# Mutating a minibinder against a MADS-box protein

The target is a MADS-box domain-containing protein from Rosaceae.

Target sequence: MAKKRTKHELISHEPSRRATLKKRKASFFRKLNEITTLCGVIACAVIYDTSDTKVDVWPSPQEAFYVLEKFKNLPEER

Starting binder: DNKKYAIFVLIFAGSEETKKYMKILYEEAKKILEVIKELGAKKTREFILAIEPGGSVSKEEKKLLDAIEKVIETGELPENIPEIYSFLNLNQ

The two are predicted to dock like this:
Amino acid sequence: MAKKRTKHELISHEPSRRATLKKRKASFFRKLNEITTLCGVIACAVIYDTSDTKVDVWPSPQEAFYVLEKFKNLPEER
Amino acid sequence: DNKKYAIFVLIFAGSEETKKYMKILYEEAKKILEVIKELGAKKTREFILAIEPGGSVSKEEKKLLDAIEKVIETGELPENIPEIYSFLNLNQ
Repeated sequence: MAKKRTKHELISHEPSRRATLKKRKASFFRKLNEITTLCGVIACAVIYDTSDTKVDVWPSPQEAFYVLEKFKNLPEER
Repeated sequence: DNKKYAIFVLIFAGSEETKKYMKILYEEAKKILEVIKELGAKKTREFILAIEPGGSVSKEEKKLLDAIEKVIETGELPENIPEIYSFLNLNQ
């Protein structure tokens, strides 16, 4: 009987998990692009991970600033 | 030092038409955070903000937008990011 081992931590395989993370981020951003294009809306996304000194910003840091500024200039709720 | 965490932020112009897509995006964000937890993150948080075209923002939402701007500029998470900005009517 074959032994199923979820040595998924196959912890020695951190590069494999990093590759999975990269693929999931790409898939998310691709889907976000499709939805925003389909609906004709603007959006931005930011992923910050303290174990990685870089922030993932979609679509780009420049465009994300534009989106943030647009929302910040909306009227304040009463 | 050993405080590993991740924050996922999505800001999205919302409408009735886009509500169903917000759920899909939320579930995909959770999958990303699951992998980050497997890589050792102790805490994960997501903030999803959907603002209607021609709508308004609260003071708390403006604080979140400011904090996100600083994260993009500095690469560091501000200590005082408000904790509860989410798209409230997802799946109601």

All structures and outcomes here are model predictions rather than experimental results.

## Trial 1

Binder Y21 touches target I35 and C39, binder I36 meets target L21, and binder L65 rests on target F71 and K72. What does Y21E+I36L+L65R do?

The calculation is indifferent, so the starting design stays. E21 forms a salt bridge with target K31, L36 keeps its partner, and R65 adds target L68. Lost salt bridges to target K72 may offset these gains.

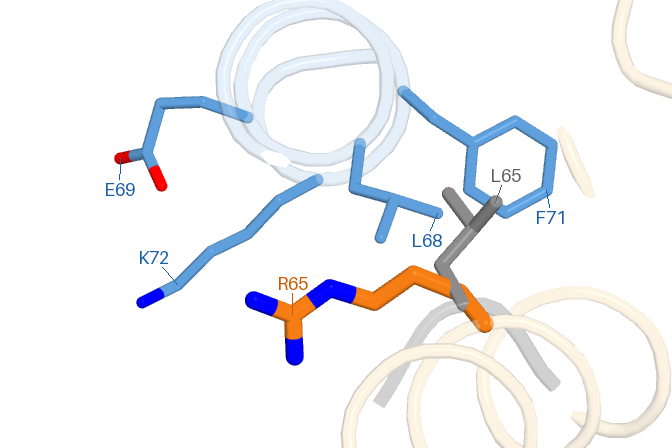
L65R beside target L68, E69, F71 and K72, with the old side chain gray, the new orange and the target blue. These views use one predicted model apiece and draw its polar contacts as dashes; some don't hold up in repeat predictions, and the text doesn't count them.

## Trial 2

L25, in the binder's first helix, lies against target F28, L32 and I35; L65, in its second, against F71 and K72. How does L25A+L65Q fare?

It is strongly disfavored. A25 hardly reaches the hydrophobic patch, while Q65 keeps its neighbors and hydrogen-bonds to the backbone of target L68. Alanine's shortness is the likelier problem.

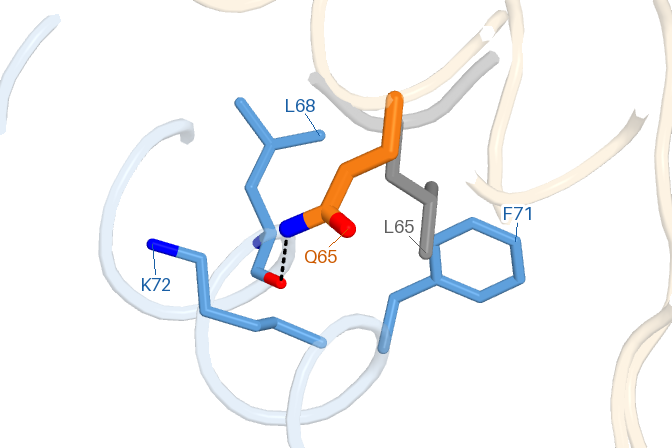
L65Q near target L68, F71 and K72.

## Trial 3

F12, on the binder's first strand, contacts target L32, I35, T36, V41 and A43, overlapping the patch under binder L25. What follows from F12L+L25Q?

The design's standing hardly moves. L12 has no stable contact, while Q25 lies along target F28, K31 and L32. The ring appears dispensable, and glutamine may be long enough to replace leucine.

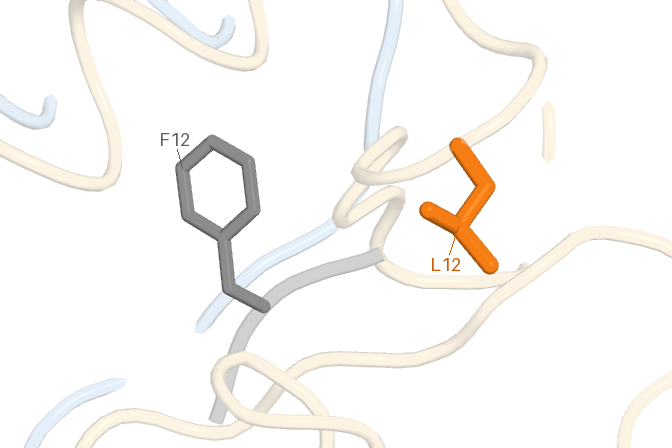
F12L, with the old binder overlaid on the new pose and no target residue near enough to draw.

## Trial 4

Binder Y21 and L25 cover the target helix between F28 and C39, and binder loop residue L77 touches target Y48. What about Y21F+L25M+L77H?

The calculation shows no real preference. F21 and M25 preserve the packing, as similar side chains often do. H77 hydrogen-bonds to target Y48, perhaps compensating for the bond binder G75 loses there.

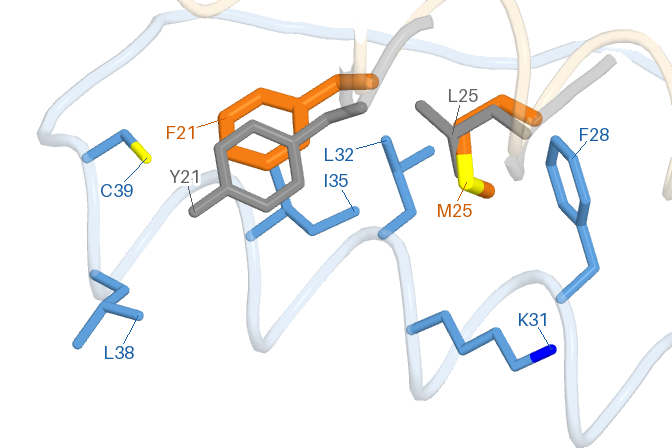
L25M and Y21F against target F28, K31, L32, I35, L38 and C39.

## Trial 5

Binder I51 touches target F71 and L74; binder E69, target F65, L68 and K72; binder I72, target V46, V57, P61 and F65. Does I51M+E69G+I72V matter?

It comes out about level, and the starting design again stays. M51 holds the same contacts, G69 loses the salt bridge to target K72, and V72 retains only target P61. Removing repulsion from target E69 may balance the losses.

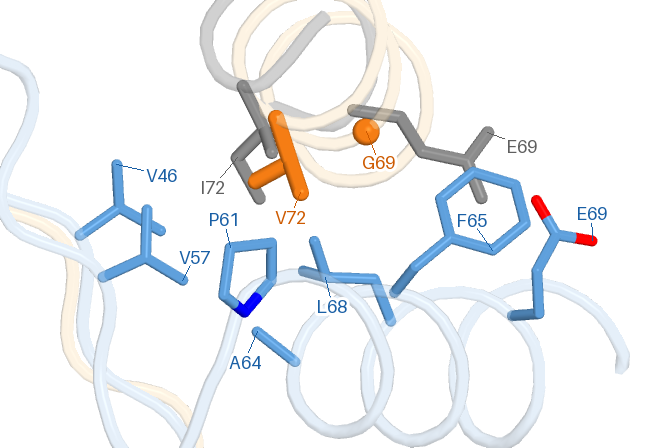
I72V and E69G facing target V46, V57, P61, F65, L68 and E69.

## Trial 6

Neither T44 nor E52, on the binder's second strand, contacts the target steadily. What does T44M+E52D bring?

The calculation favors it, making this the best design so far. M44 still has no steady partner, D52 grazes target L74, and binder I51 loses its packing there. These contacts do not explain the gain.

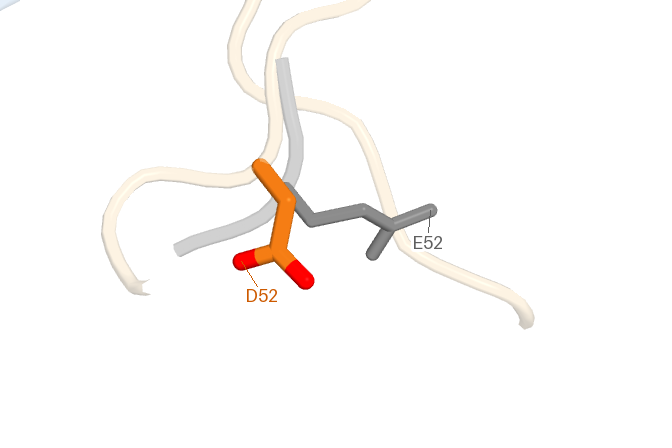
E52D, with no target residue within drawing range.

## Trial 7

Binder loop residue I7 pairs with the backbone of target Y48, L25 covers the target's F28 patch, and K62 brushes target K72, L74 and E76. How does I7R+L25Y+K62V compare?

It is heavily disfavored. R7 and V62 lack stable contacts. Y25 keeps the patch and bonds to the backbone of target K31, but binder F12 loses target I35 and T36. Lost backbone pairing or crowding by tyrosine could be responsible.

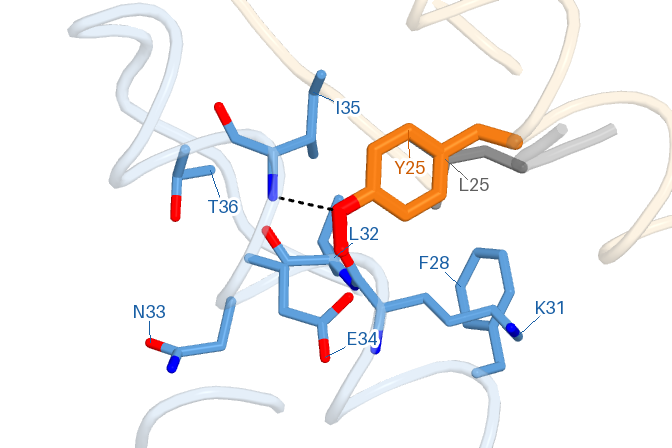
L25Y among target F28, K31, L32, I35 and T36.

## Trial 8

Binder E28 leans on target F28, V35 on target R17 and L21, and loop residue P53 lightly on target F71 and L74. What happens with E28S+V35I+P53K?

The calculation strongly disfavors it. The binder cannot be placed reliably, so no contacts are available to identify the cause.

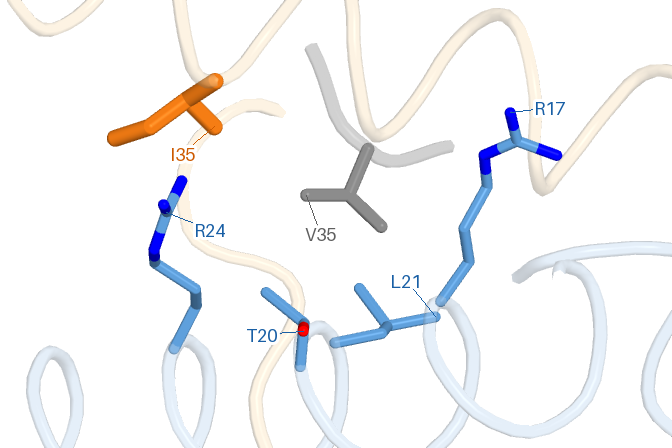
V35I overlaid on the earlier pose, near target R17, T20, L21 and R24.

## Trial 9

Binder V57 follows the target loop from L74 to E77, binder E69 pairs with target K72, and binder I72 fills the patch around target P61. Where does V57I+E69K+I72A land?

It is disfavored. I57 preserves the loop contacts, and K69 now attracts target E69 but faces the like charge of K72. A72 reaches only target V57. Since a design with valine there held level, alanine may be too small.

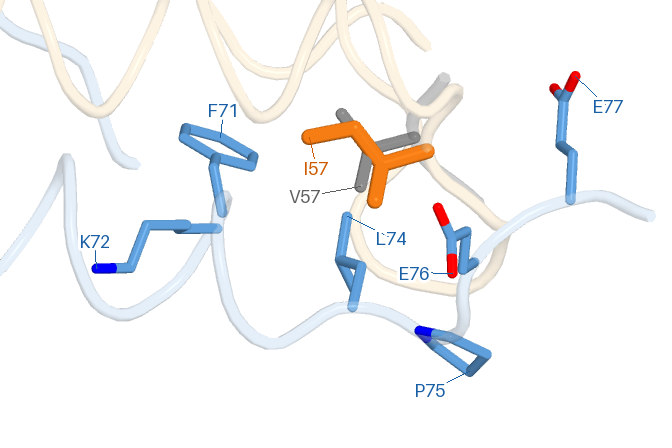
V57I beside target F71, K72 and L74 through E77.

## Trial 10

Binder E28 touches target F28, while second-helix K59 and, faintly, K62 meet target E76. What is the effect of E28Y+K59R+K62G?

This combination is sharply disfavored. No trustworthy pose emerges, which leaves the cause unresolved.

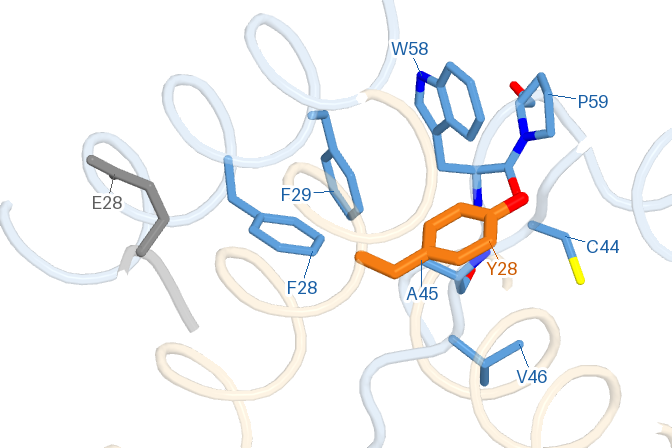
E28Y overlaid on the earlier pose, near target F28, F29, V46 and W58.

## Trial 11

Binder loop residue A6 touches target D49; strand residue E46 and loop residue N89 have no steady partners. How does A6P+E46V+N89D perform?

It is favored by the calculation and becomes the best design so far. The pose shifts: V46 meets target I47, binder K42 replaces K3 and Y5 in bonding to target T50, and P6 and D89 lack stable contacts. Valine suits strands and hydrophobic neighbors, and proline may discourage the old pairing, but neither is tested alone.

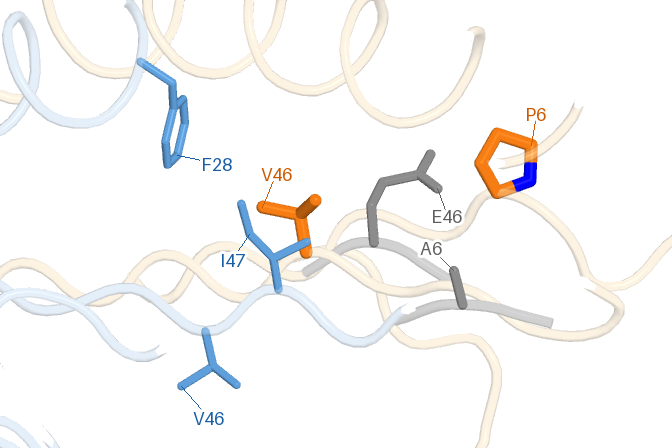
E46V and A6P with target F28, V46 and I47, the old binder overlaid on the new pose.

## Trial 12

Binder E28 and D66 form salt bridges with target K31 and K72 respectively, and I72 sits against target V46, V57, P61 and F65. What comes of E28I+D66N+I72K?

The calculation disfavors it by a wide margin. Both bridges vanish, K72 on the binder touches only target L68, and although I28 adds target I35, binder L25 loses much of its packing. Lysine's charge probably suits the hydrophobic site poorly.

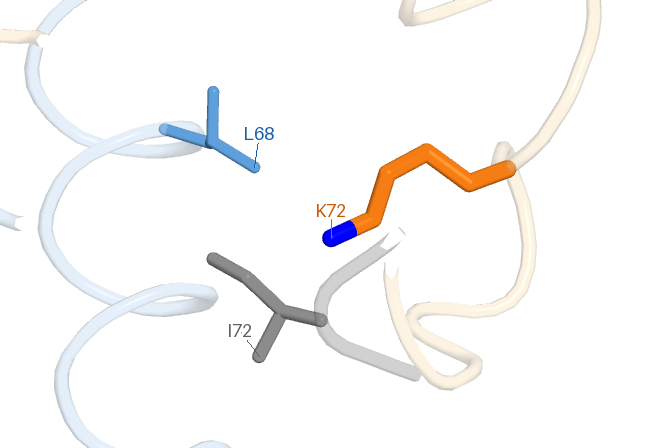
I72K near target L68, the old binder overlaid on the new pose.

## Trial 13

Binder L39 contacts target E14, R17 and R18, the backbone of K42 bonds to target T50, and K62 skims target K72 and E76. What about L39V+K42Y+K62R?

It is strongly disfavored. V39 retains only target R17, and Y42 has no steady contact. R62 bonds to the backbone of target K72, apparently too little to repay those losses.

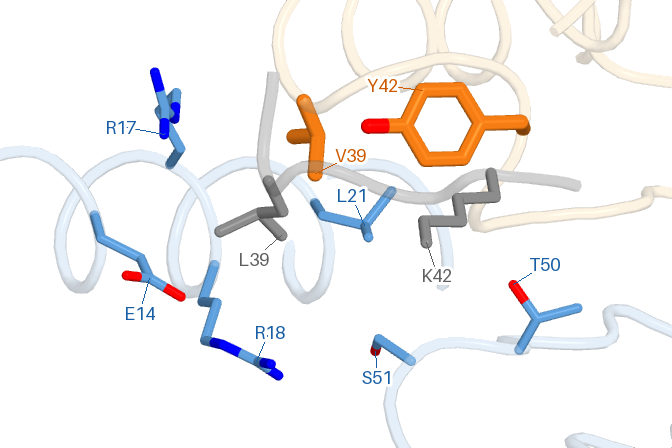
L39V and K42Y with target E14, R17, R18, L21, T50 and S51.

## Trial 14

Binder I11 has no stable partner, I36 touches target L21 and D49, and second-strand F47 meets target V46 through both packing and backbone pairing. How does I11T+I36V+F47K fare?

The calculation disfavors it. In a shifted pose, T11 only grazes the target, V36 loses target D49, and K47 disengages. Disrupted strand pairing is a plausible cause.

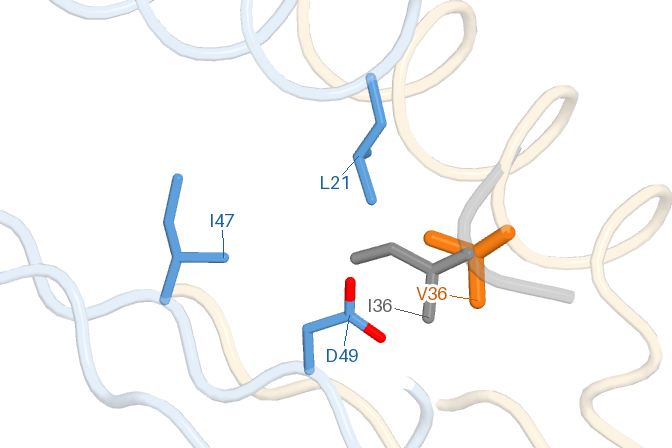
I36V beside target L21, I47 and D49.

## Trial 15

Binder loop residues I7, F8 and L88 currently lack steady target contacts. Does I7L+F8P+L88F change anything?

It is favored, and carries forward as the best design so far. The new residues also lack steady contacts, but binder A13, T18 and Y21 gain target F71, C39 and L38 respectively. The effect seems indirect, perhaps through loop shape.

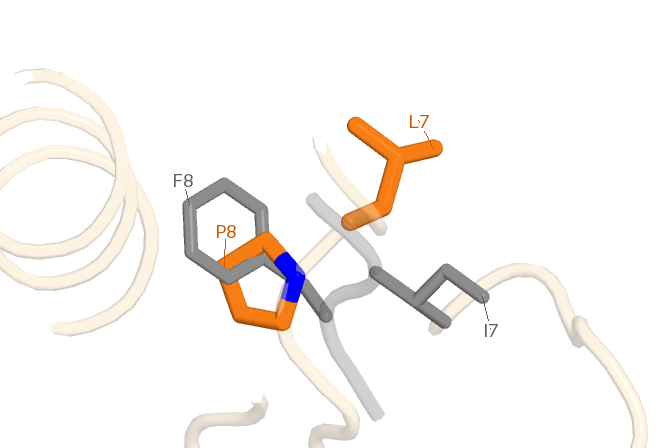
I7L and F8P, with no target residue close enough to show.

## Trial 16

Binder I24 touches target K31, while strand residue L49 pairs with the backbone of target C44 and nestles against C44, L68 and F71. What does I24D+L49Y do?

The pair is disfavored. D24 scarcely reaches target K31 despite their opposite charges. Y49 keeps the backbone bond but loses packing on target C44, and binder I11 and A13 leave target F71. Tyrosine may be too bulky here.

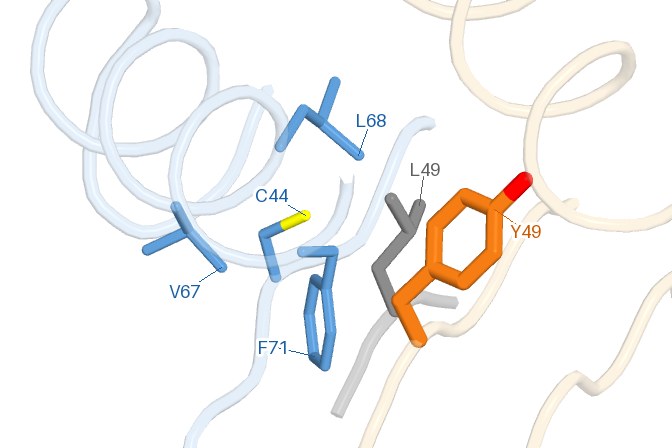
L49Y among target C44, V67, L68 and F71.

## Trial 17

Binder L25 and E28 both touch target F28 and K31, with L25 also reaching target L32 and I35. How does L25I+E28F compare?

The calculation rates it about equal, so it is not kept. I25 preserves the contacts, and the new phenylalanine adds target S27. Glutamate therefore seems inessential at binder position 28, despite the earlier setbacks involving it.

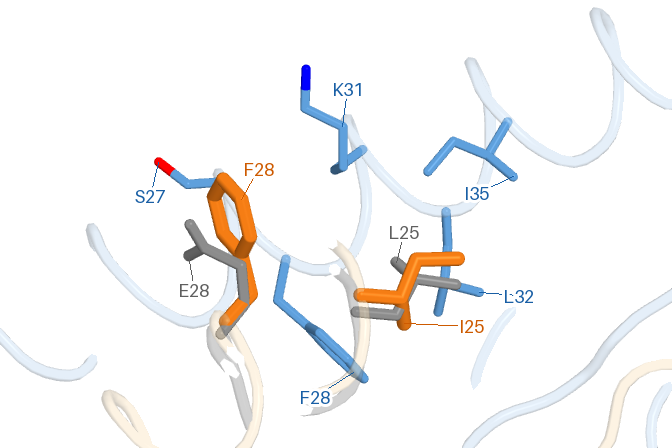
L25I and E28F against target S27, F28, K31, L32 and I35.

## What the target wants

The overall best design comes from trial 15. It carries A6P+I7L+F8P+T44M+E46V+E52D+L88F+N89D and is strongly favored over the start.

Final binder: DNKKYPLPVLIFAGSEETKKYMKILYEEAKKILEVIKELGAKKMRVFILAIDPGGSVSKEEKKLLDAIEKVIETGELPENIPEIYSFFDLNQ

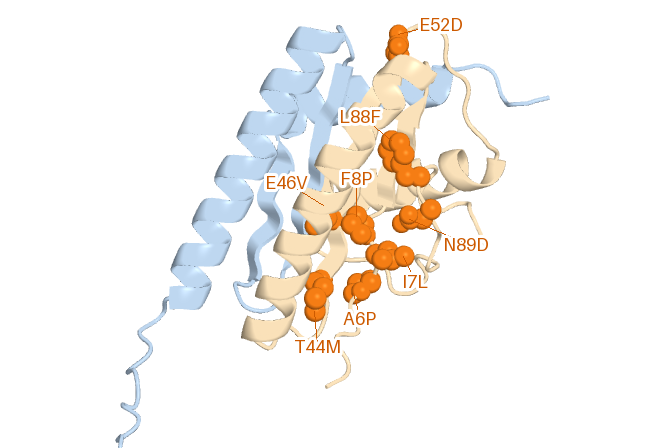
The final complex, with the target pale blue, the binder pale orange and the mutated side chains as orange spheres.

The predictions favor a binder strand paired with the target strand from I42 to Y48. Initially the binder's first strand and adjoining loop do this; in the final design its second strand does, through R45, F47, L49 and I51. Hydrophobic side chains suit binder positions 46, 47, 49 and 51.

On the binder's first helix, the predictions favor a medium-sized side chain at 25 against target F28, L32 and I35, with leucine, isoleucine, methionine and glutamine all tolerated. Isoleucine or leucine at 36 and leucine at 39 reach the region around target L21. On the second helix, isoleucine or valine at 72 suits the hydrophobic patch around target P61. Binder D66 and E69 complement target K72, although those salt bridges appear expendable.

Designs with alanine or tyrosine at binder position 25, alanine or lysine at 72, valine at 39, lysine at 47 or tyrosine at 49 are disfavored. Each of these mutations comes with others, so the case for avoiding any single one remains an inference.